Swapping side chains on a minibinder against a Helicobacter protein

The target is the GTP cyclohydrolase 1 type 2 homolog from Helicobacter, or possibly one domain of it, and the binder is a 92-residue minibinder.

Target sequence: MAKVAEIYALLQEISPFELQESWDNSGLQLGSLEDEFDSIVLALEIDEAVIEGLGERSLIIVHHPLIFKALKRLDFCDYPSILIQRLIEKKSCVIAMHTNFDITHLNLYVAREMLGFRNAQMQGSIAFASIEPTSLEALAASVQRALDLPVLKVCRAGEQISCIGIVCGSGFGLFPQVRGYKNFCFLTGDIKYHDGMQARAMGVSLIDIMHYESECGFVQILQRILQKKGYQAIISTTKNPFEFL

Starting design: HEEDEDDEGGGGDTPEQRALRRELRALIQSLRFLWYQYYDQGMERDEFKEKVRAVAADAKARVDASDANPKVKKKYAHLLKIANALLKVANK

The two are predicted to dock like this:
Amino acid sequence: MAKVAEIYALLQEISPFELQESWDNSGLQLGSLEDEFDSIVLALEIDEAVIEGLGERSLIIVHHPLIFKALKRLDFCDYPSILIQRLIEKKSCVIAMHTNFDITHLNLYVAREMLGFRNAQMQGSIAFASIEPTSLEALAASVQRALDLPVLKVCRAGEQISCIGIVCGSGFGLFPQVRGYKNFCFLTGDIKYHDGMQARAMGVSLIDIMHYESECGFVQILQRILQKKGYQAIISTTKNPFEFL
Amino acid sequence: HEEDEDDEGGGGDTPEQRALRRELRALIQSLRFLWYQYYDQGMERDEFKEKVRAVAADAKARVDASDANPKVKKKYAHLLKIANALLKVANK
Repeated sequence: MAKVAEIYALLQEISPFELQESWDNSGLQLGSLEDEFDSIVLALEIDEAVIEGLGERSLIIVHHPLIFKALKRLDFCDYPSILIQRLIEKKSCVIAMHTNFDITHLNLYVAREMLGFRNAQMQGSIAFASIEPTSLEALAASVQRALDLPVLKVCRAGEQISCIGIVCGSGFGLFPQVRGYKNFCFLTGDIKYHDGMQARAMGVSLIDIMHYESECGFVQILQRILQKKGYQAIISTTKNPFEFL
Repeated sequence: HEEDEDDEGGGGDTPEQRALRRELRALIQSLRFLWYQYYDQGMERDEFKEKVRAVAADAKARVDASDANPKVKKKYAHLLKIANALLKVANK
């Protein structure tokens, strides 16, 4: 039976946790590196549905940290403590692979594998691709089909796009790195009204690729990597908290 | 652009201190890019390690030449944590 430390070391080799953003909390979230586990479970995030399907002594690898901000208390009537209680009862261990994994794998996977920009390259935390000049409409329709987006939400700031930058999840905080580009579209999720006002004023178009939809590849990337290393992992499906009616 | 939320007191934050933090942030991005070059683009292990050490040395030189405040020192510590982790992984 493998120890959590063995999987932790493998994850550190493929995506060093130290590459995470300074505000992030990737790494061991719950449990101990000395723990043994019966199964590996991959999920985008821990929610009730994931816990309901969870066996005893699971090692759960997630994209989103269960404990993101420092907890001053464990009140089991509040989020996330209510989930933490149930995980402890199941003798679970949790590792988060968050922004370090965006930087090393997920942003590039979205660009190359999901959107088809095979020549995409990382620059810092952003996946960049030069593309054949196109309209915002054509690009957005292509992105919608590739990611199965429920709606198109875009910000138009120019006629033609010949270069894109991609950050899965909530990535508008990286806008300062792209604000000077011409004929450019920034693809990220959770785009707010004032994000659009800023981008339009700076001549940068936006496509909202949605937080959940843009990060769905996380479990498949990790399952593939773990399988190559001889580890079988169970994919558990986190429910999208949002519906579009 | 969001501010760094790890600011916990310390000395005055002069334009020079802010500029130095921006420089250190850029060096951190260089370390992330070196990892991409190593892991995805096939950079040789010894070349990778040499370049990681060079970034750390550059950061040290800049900090040593300044009256680094607590915020600058924290950013430098973060850079060293990254550099040391990358060197450790590359030795395996």

The starting design lies against the target with its first and third helices. On binder helix 1, Arg32 forms a salt bridge with target Glu21, hydrogen-bonds to the backbone of target Leu19 and Gln20, and rests against Leu19 and Ile103. Binder Trp35 covers target Pro16, Leu19 and Thr104. Binder Tyr36 lies along target Gln121 and Met122 and hydrogen-bonds to target Arg112, which also pairs with binder Asp40. Binder Tyr39 meets target Ile14 and His105.

On binder helix 3, His78 touches target Ser22, while binder Lys81, Ile82 and Ala85 gather around target Glu18. Binder Leu86 sits against target Pro16 and Leu19, and binder Val89 against target Gln12 and Glu13.

All structures and binding effects here come from a computer model's assessment of the interface, and none is measured. Each mutant is made from the best design so far, the incumbent, and compared with it.

Mutant 1. I82H is a far poorer predicted binder than the starting design. On helix 3, Ile82 leans against target Glu18. The model cannot place the mutant with confidence, so there are no new contacts to interpret. A flat, polar ring may fit badly where a branched hydrocarbon sits, but that is only an inference.

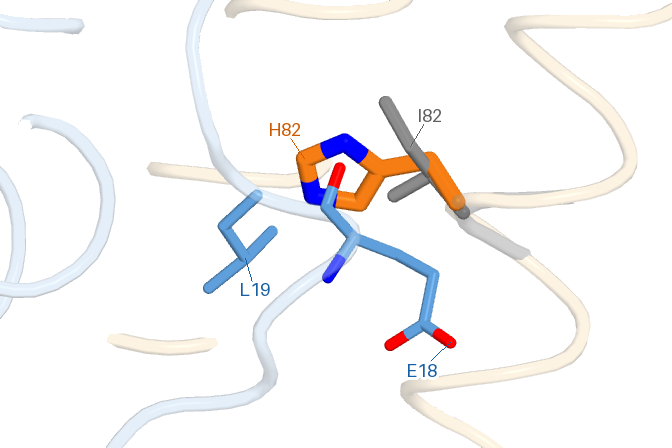
I82H near target Glu18 and Leu19, with the mutant laid onto the earlier design's pose, the old side chain gray, the new one orange and target residues blue. The close-ups each come from a single predicted structure, whose polar contacts are dashed; some don't hold up in repeat predictions, and the text doesn't count them.

Mutant 2. With Y36E, the modelled interaction gets much weaker. The helix 1 tyrosine offers a hydrogen bond to target Arg112 and a broad surface to target Gln121 and Met122. Glutamate could in principle pair with the arginine, yet no reliable pose emerges, suggesting that charge cannot replace the ring's reach and bulk.

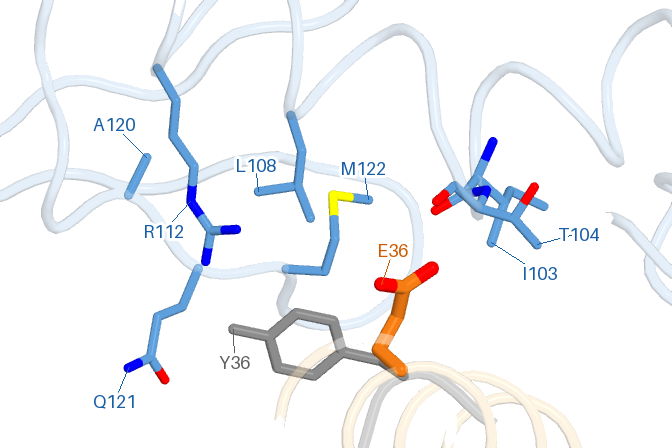
Y36E among target residues including Arg112, Gln121 and Met122.

Mutant 3. V89I makes predicted binding stronger and becomes the incumbent. Near the end of helix 3, valine touches target Gln12 and Glu13, whereas isoleucine touches Gln12 and Pro16. The extra carbon probably helps by reaching the proline ring, a better partner for a hydrocarbon than a charged glutamate.

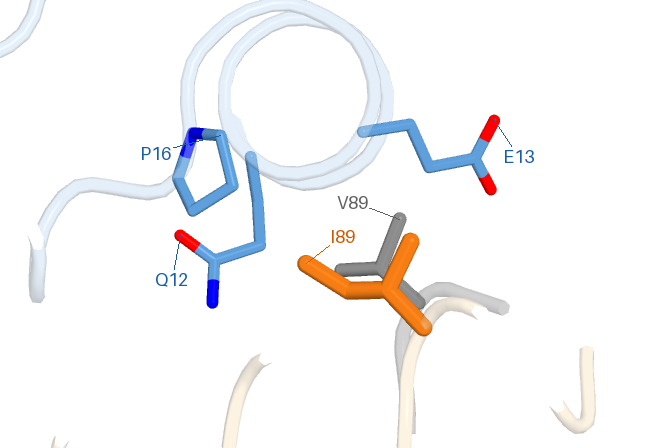
V89I beside target Gln12, Glu13 and Pro16.

Mutant 4. H1G leaves predicted binding about the same, so the incumbent stays. The histidine, in the loop that begins the binder, rests on target Trp23, while glycine only grazes target Trp23 and Ser170. That contact between rings appears to contribute little.

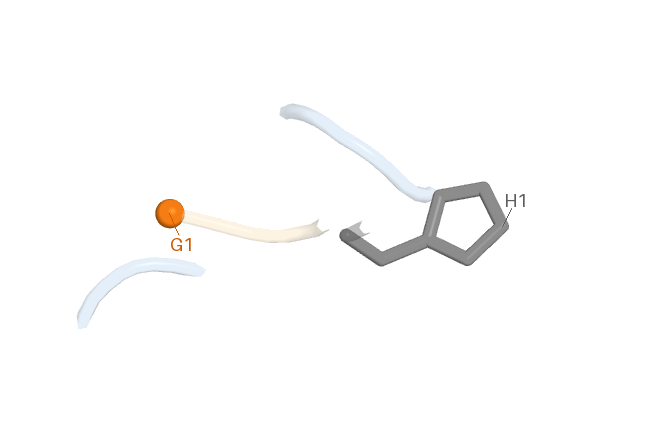
H1G, with the old binder laid onto the new pose and no target residue near enough to draw.

Mutant 5. Q29Y is far inferior by the score. Gln29, on helix 1, only brushes target Gly124, Ser125 and Gln177. Tyrosine gains a hydrogen bond to Gln177, but binder Leu86 loses its contact with target Leu19. The large ring may shift the binder, costing more across the interface than it earns locally.

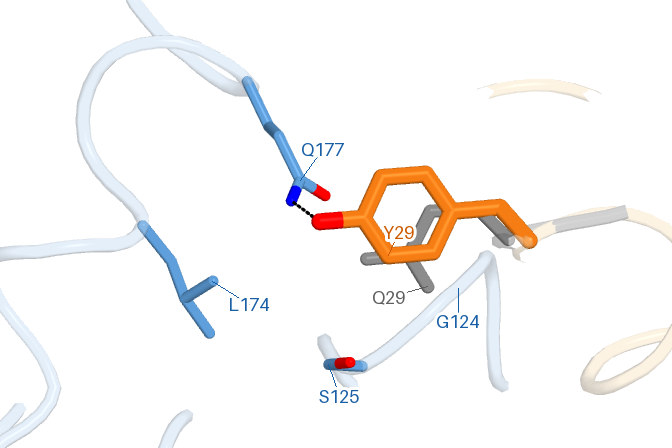
Q29Y with target Gly124, Ser125, Leu174 and Gln177.

Mutant 6. Q29E is a better predicted binder, and the swap joins V89I in the incumbent. Where glutamine makes only glancing contact, glutamate hydrogen-bonds to both the backbone and side chain of target Ser125 and lies against target Gln177. A carboxylate accepts hydrogen bonds well without adding bulk, which plausibly suits this loop. Binder Arg25 also gains a salt bridge with target Glu21, and binder Phe33 a contact with target Gln123.

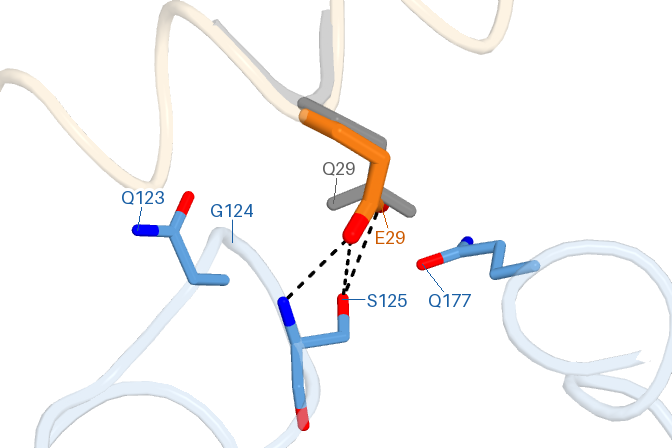
Q29E with target Gln123, Gly124, Ser125 and Gln177.

Mutant 7. E29A is much less likely to bind, by the model. Alanine keeps none of glutamate's contacts with target Ser125 and Gln177. Binder Arg25, Arg32 and Phe33 also lose target Glu21, Gly124 and Met122, respectively, and new contacts from binder Ile89 and Lys92 to target Glu13 do not compensate. Glu29 seems to hold this stretch of helix 1 in place.

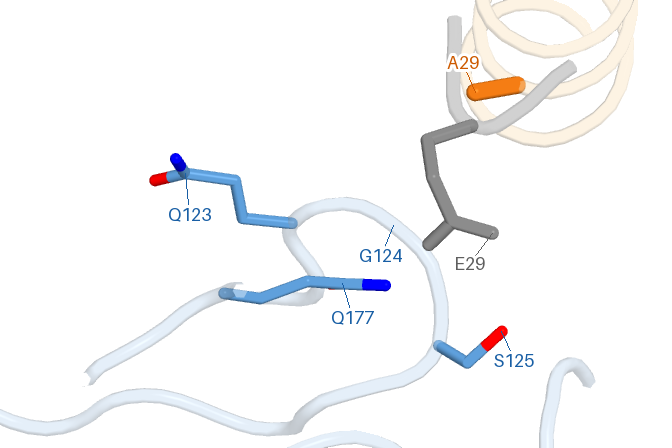
E29A beside target Gln123, Gly124, Ser125 and Gln177.

Mutant 8. Y39I is about level with the incumbent by the score and is not kept. The helix 1 tyrosine touches target Ile14 and His105, whereas isoleucine finds no lasting partner, and binder Trp35 loses target Thr104. These contacts appear dispensable here: a residue can sit at an interface without contributing much.

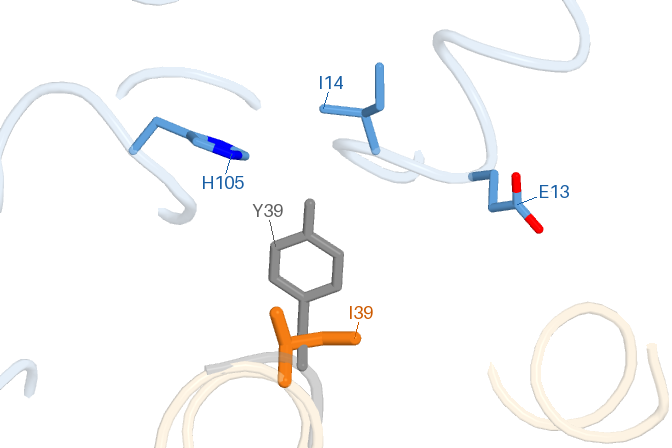
Y39I near target Glu13, Ile14 and His105.

Mutant 9. Predicted binding is weaker with I89Y. Isoleucine fits against target Gln12 and Pro16, but tyrosine merely skims Gln12. Binder Trp35 and Tyr39 lose target Thr104 and His105, respectively, although binder Arg32 gains a hydrogen bond to target Ser125. Taken with V89I, this suggests that the site rewards a snug aliphatic fit more than size alone.

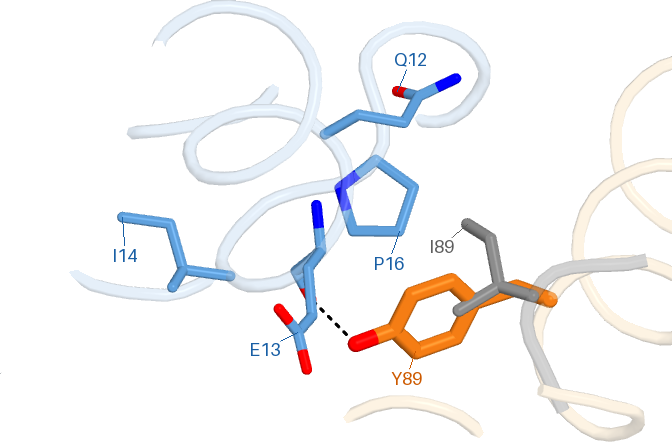
I89Y with target Gln12, Glu13, Ile14 and Pro16.

Mutant 10. A85Y makes the modelled interaction much weaker. On helix 3, alanine touches target Glu18, and tyrosine extends this to target Gln12 and Pro16. Meanwhile, binder Leu86 loses Pro16 and binder Tyr39 loses target Ile14 and His105. The ring probably acts as a wedge where a small residue lets the surfaces close.

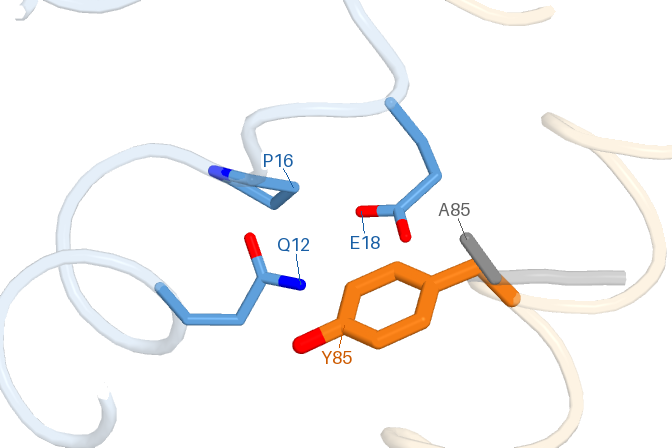
A85Y against target Gln12, Pro16 and Glu18.

Mutant 11. Y36V yields a far poorer predicted binder. Valine keeps the contact with target Met122 but cannot hydrogen-bond to target Arg112. Along helix 1, binder Arg25 loses target Glu21, binder Glu29 loses the backbone of target Ser125, and binder Arg32 loses target Gly124. A new hydrogen bond from binder Gln41 to target Gln121 does not offset this. Together with Y36E, the result suggests a need for tyrosine's combination of ring and polar tip.

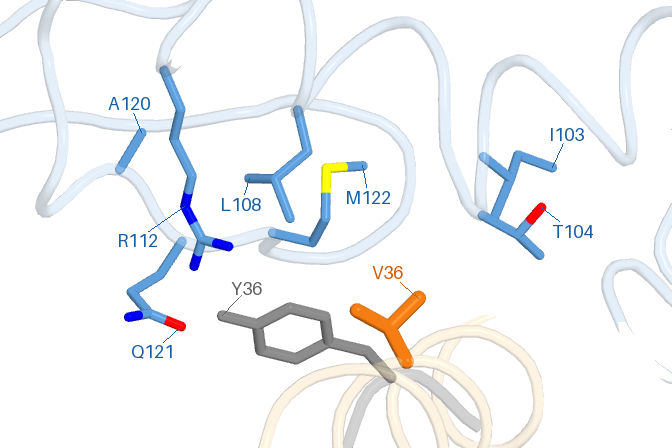
Y36V among target residues including Leu108, Arg112, Gln121 and Met122.

Mutant 12. F33T is superior by the score and is carried forward with Q29E and V89I. On helix 1, phenylalanine lies over target Met122 and Gln123, while threonine hydrogen-bonds to the backbone of target Gly124. Glycine leaves its backbone accessible, so a small hydroxyl-bearing residue may match this spot better than a large hydrophobic one.

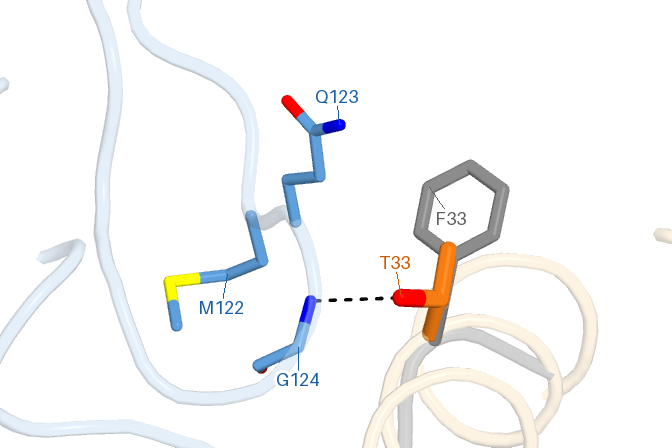
F33T beside target Met122, Gln123 and Gly124.

Mutant 13. With P70A, the modelled interaction is essentially unchanged, and the incumbent stands. Neither proline nor alanine at this helix 3 position makes a persistent contact with the target, which is consistent with the result.

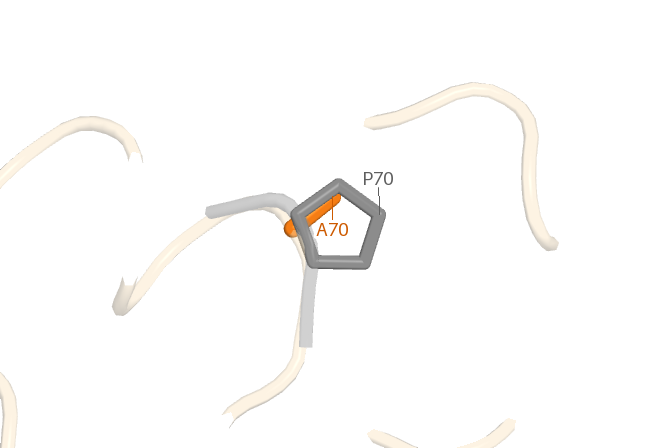
P70A, with no target residue close enough to draw.

Mutant 14. Predicted binding is far weaker with R32P. Proline still touches target Leu19, Ile103 and Gly124, but lacks arginine's salt bridge to target Glu21 and its hydrogen bonds to the backbone of Leu19 and Gln20. Binder Arg25 also loses Glu21, and binder Glu29 loses Gly124. Proline tends to disrupt helices, so distortion of helix 1 may add to the cost.

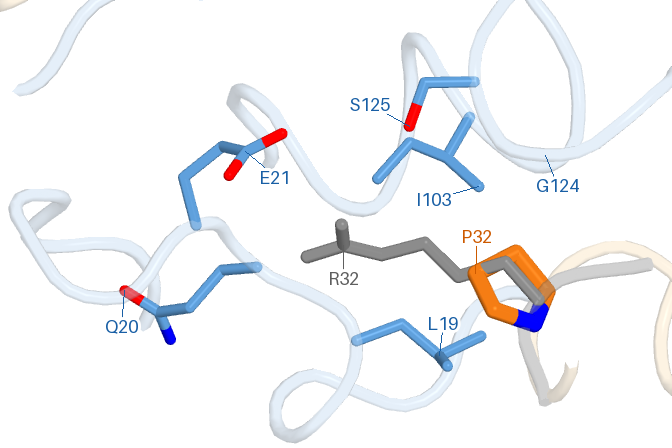
R32P among target residues including Leu19, Gln20, Glu21 and Ile103.

Mutant 15. R32H is less likely to bind, by the model. Histidine retains target Ile103 and Gly124 and adds a hydrogen bond to target Ser125, but gives up arginine's links to target Leu19, Gln20 and Glu21. Binder Leu86 loses Leu19 as well. Both swaps at this position point to the value of arginine's length and charged, hydrogen-bonding tip.

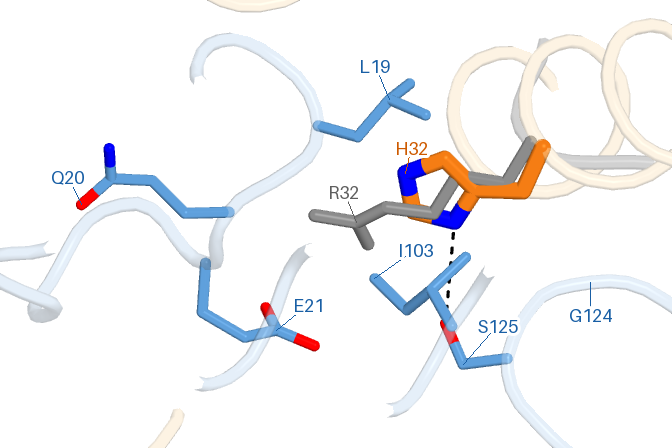
R32H with target Leu19, Gln20, Glu21, Ile103, Gly124 and Ser125.

Mutant 16. D40N is about as good a predicted binder as the incumbent and is not adopted. The helix 1 aspartate forms a salt bridge with target Arg112, whereas neutral asparagine just grazes target Thr104. Binder Gln41 gains a hydrogen bond to target Gln121, and binder Ile89 loses target Gln12. The salt bridge may be worth little, or the new bond may balance its loss.

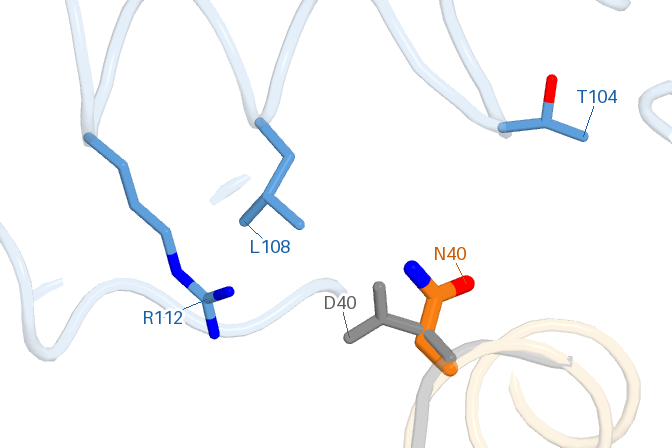
D40N near target Thr104, Leu108 and Arg112.

Mutant 17. E3M makes no appreciable difference to predicted binding and is left behind. In the binder's opening loop, glutamate has only a faint contact with target Trp23, and methionine has no stable one. As with H1G, this end of the binder seems to matter little.

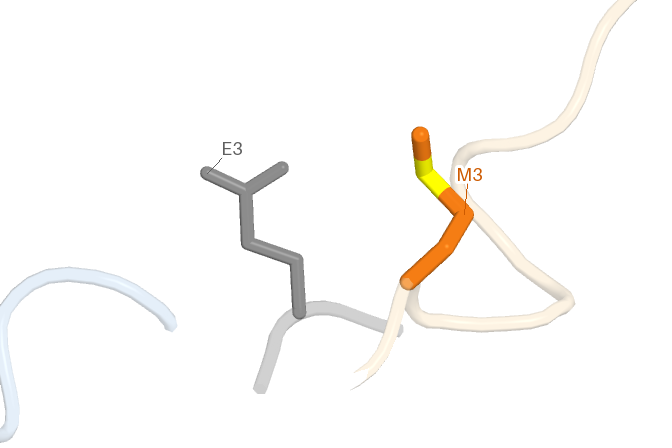
E3M, with the old binder laid onto the new pose and no target residue within drawing distance.

Mutant 18. The modelled interaction gets weaker with L86G. On helix 3, leucine nestles against target Pro16 and Leu19, and glycine holds neither. Other contacts rearrange: binder Arg32, His78 and Ile82 pick up target Ser125, Glu21 and Leu19, respectively, while binder Tyr39 and Ile89 lose target Ile14 and Gln12. Lost hydrophobic contact is the likely cause, perhaps compounded by glycine loosening the helix.

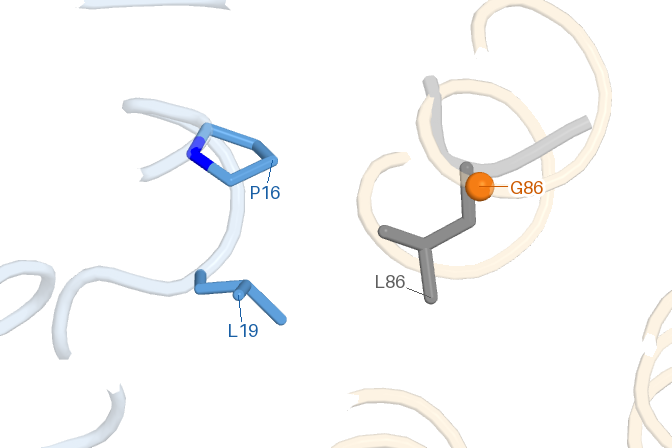
L86G facing target Pro16 and Leu19.

The best design overall is mutant 12, which carries Q29E/F33T/V89I. It is a far better predicted binder than the starting design, and its interface is modelled with confidence.

Final design: HEEDEDDEGGGGDTPEQRALRRELRALIESLRTLWYQYYDQGMERDEFKEKVRAVAADAKARVDASDANPKVKKKYAHLLKIANALLKIANK

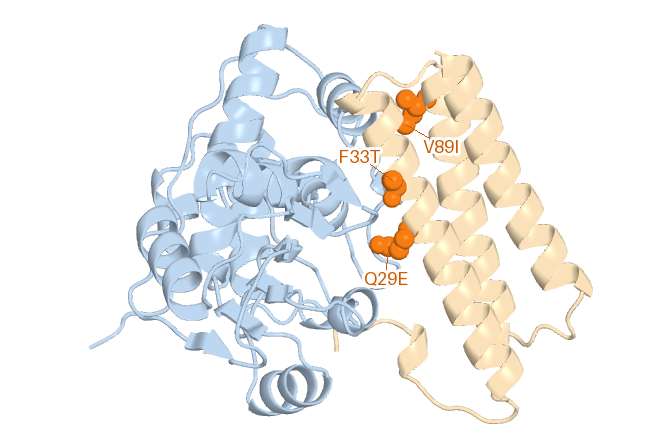
The whole final complex, with the target pale blue, the binder pale orange and the side chains of Q29E/F33T/V89I as orange spheres.

Against this target, the predictions favor well-placed polar groups on binder helix 1. Position 32 does best with arginine, which reaches the target's Leu19 to Glu21 stretch, and position 36 with tyrosine, which spans target Leu108, Arg112, Gln121 and Met122. Glutamate at 29 and threonine at 33 hydrogen-bond to the target loop at Ser125 and Gly124, and the glutamate is favored even though it lies near the like charge of target Glu21.

On helix 3, the predictions favor aliphatic side chains of fitting size: leucine at 86 against target Pro16 and Leu19, isoleucine at 89 against Gln12 and Pro16, and a small residue such as alanine at 85. Isoleucine is much preferred to histidine at 82, although the final contacts do not explain why. Binder Trp35 also covers the target's hydrophobic patch, but no swap tests its contribution.

Binder positions 1, 3, 39, 40 and 70 tolerate the swaps tried. The changes to avoid, by the model, are tyrosine's bulk at 29, 85 or 89, stripping the side chain back at 29 or 86, and giving up the long, hydrogen-bonding side chains at 32 and 36.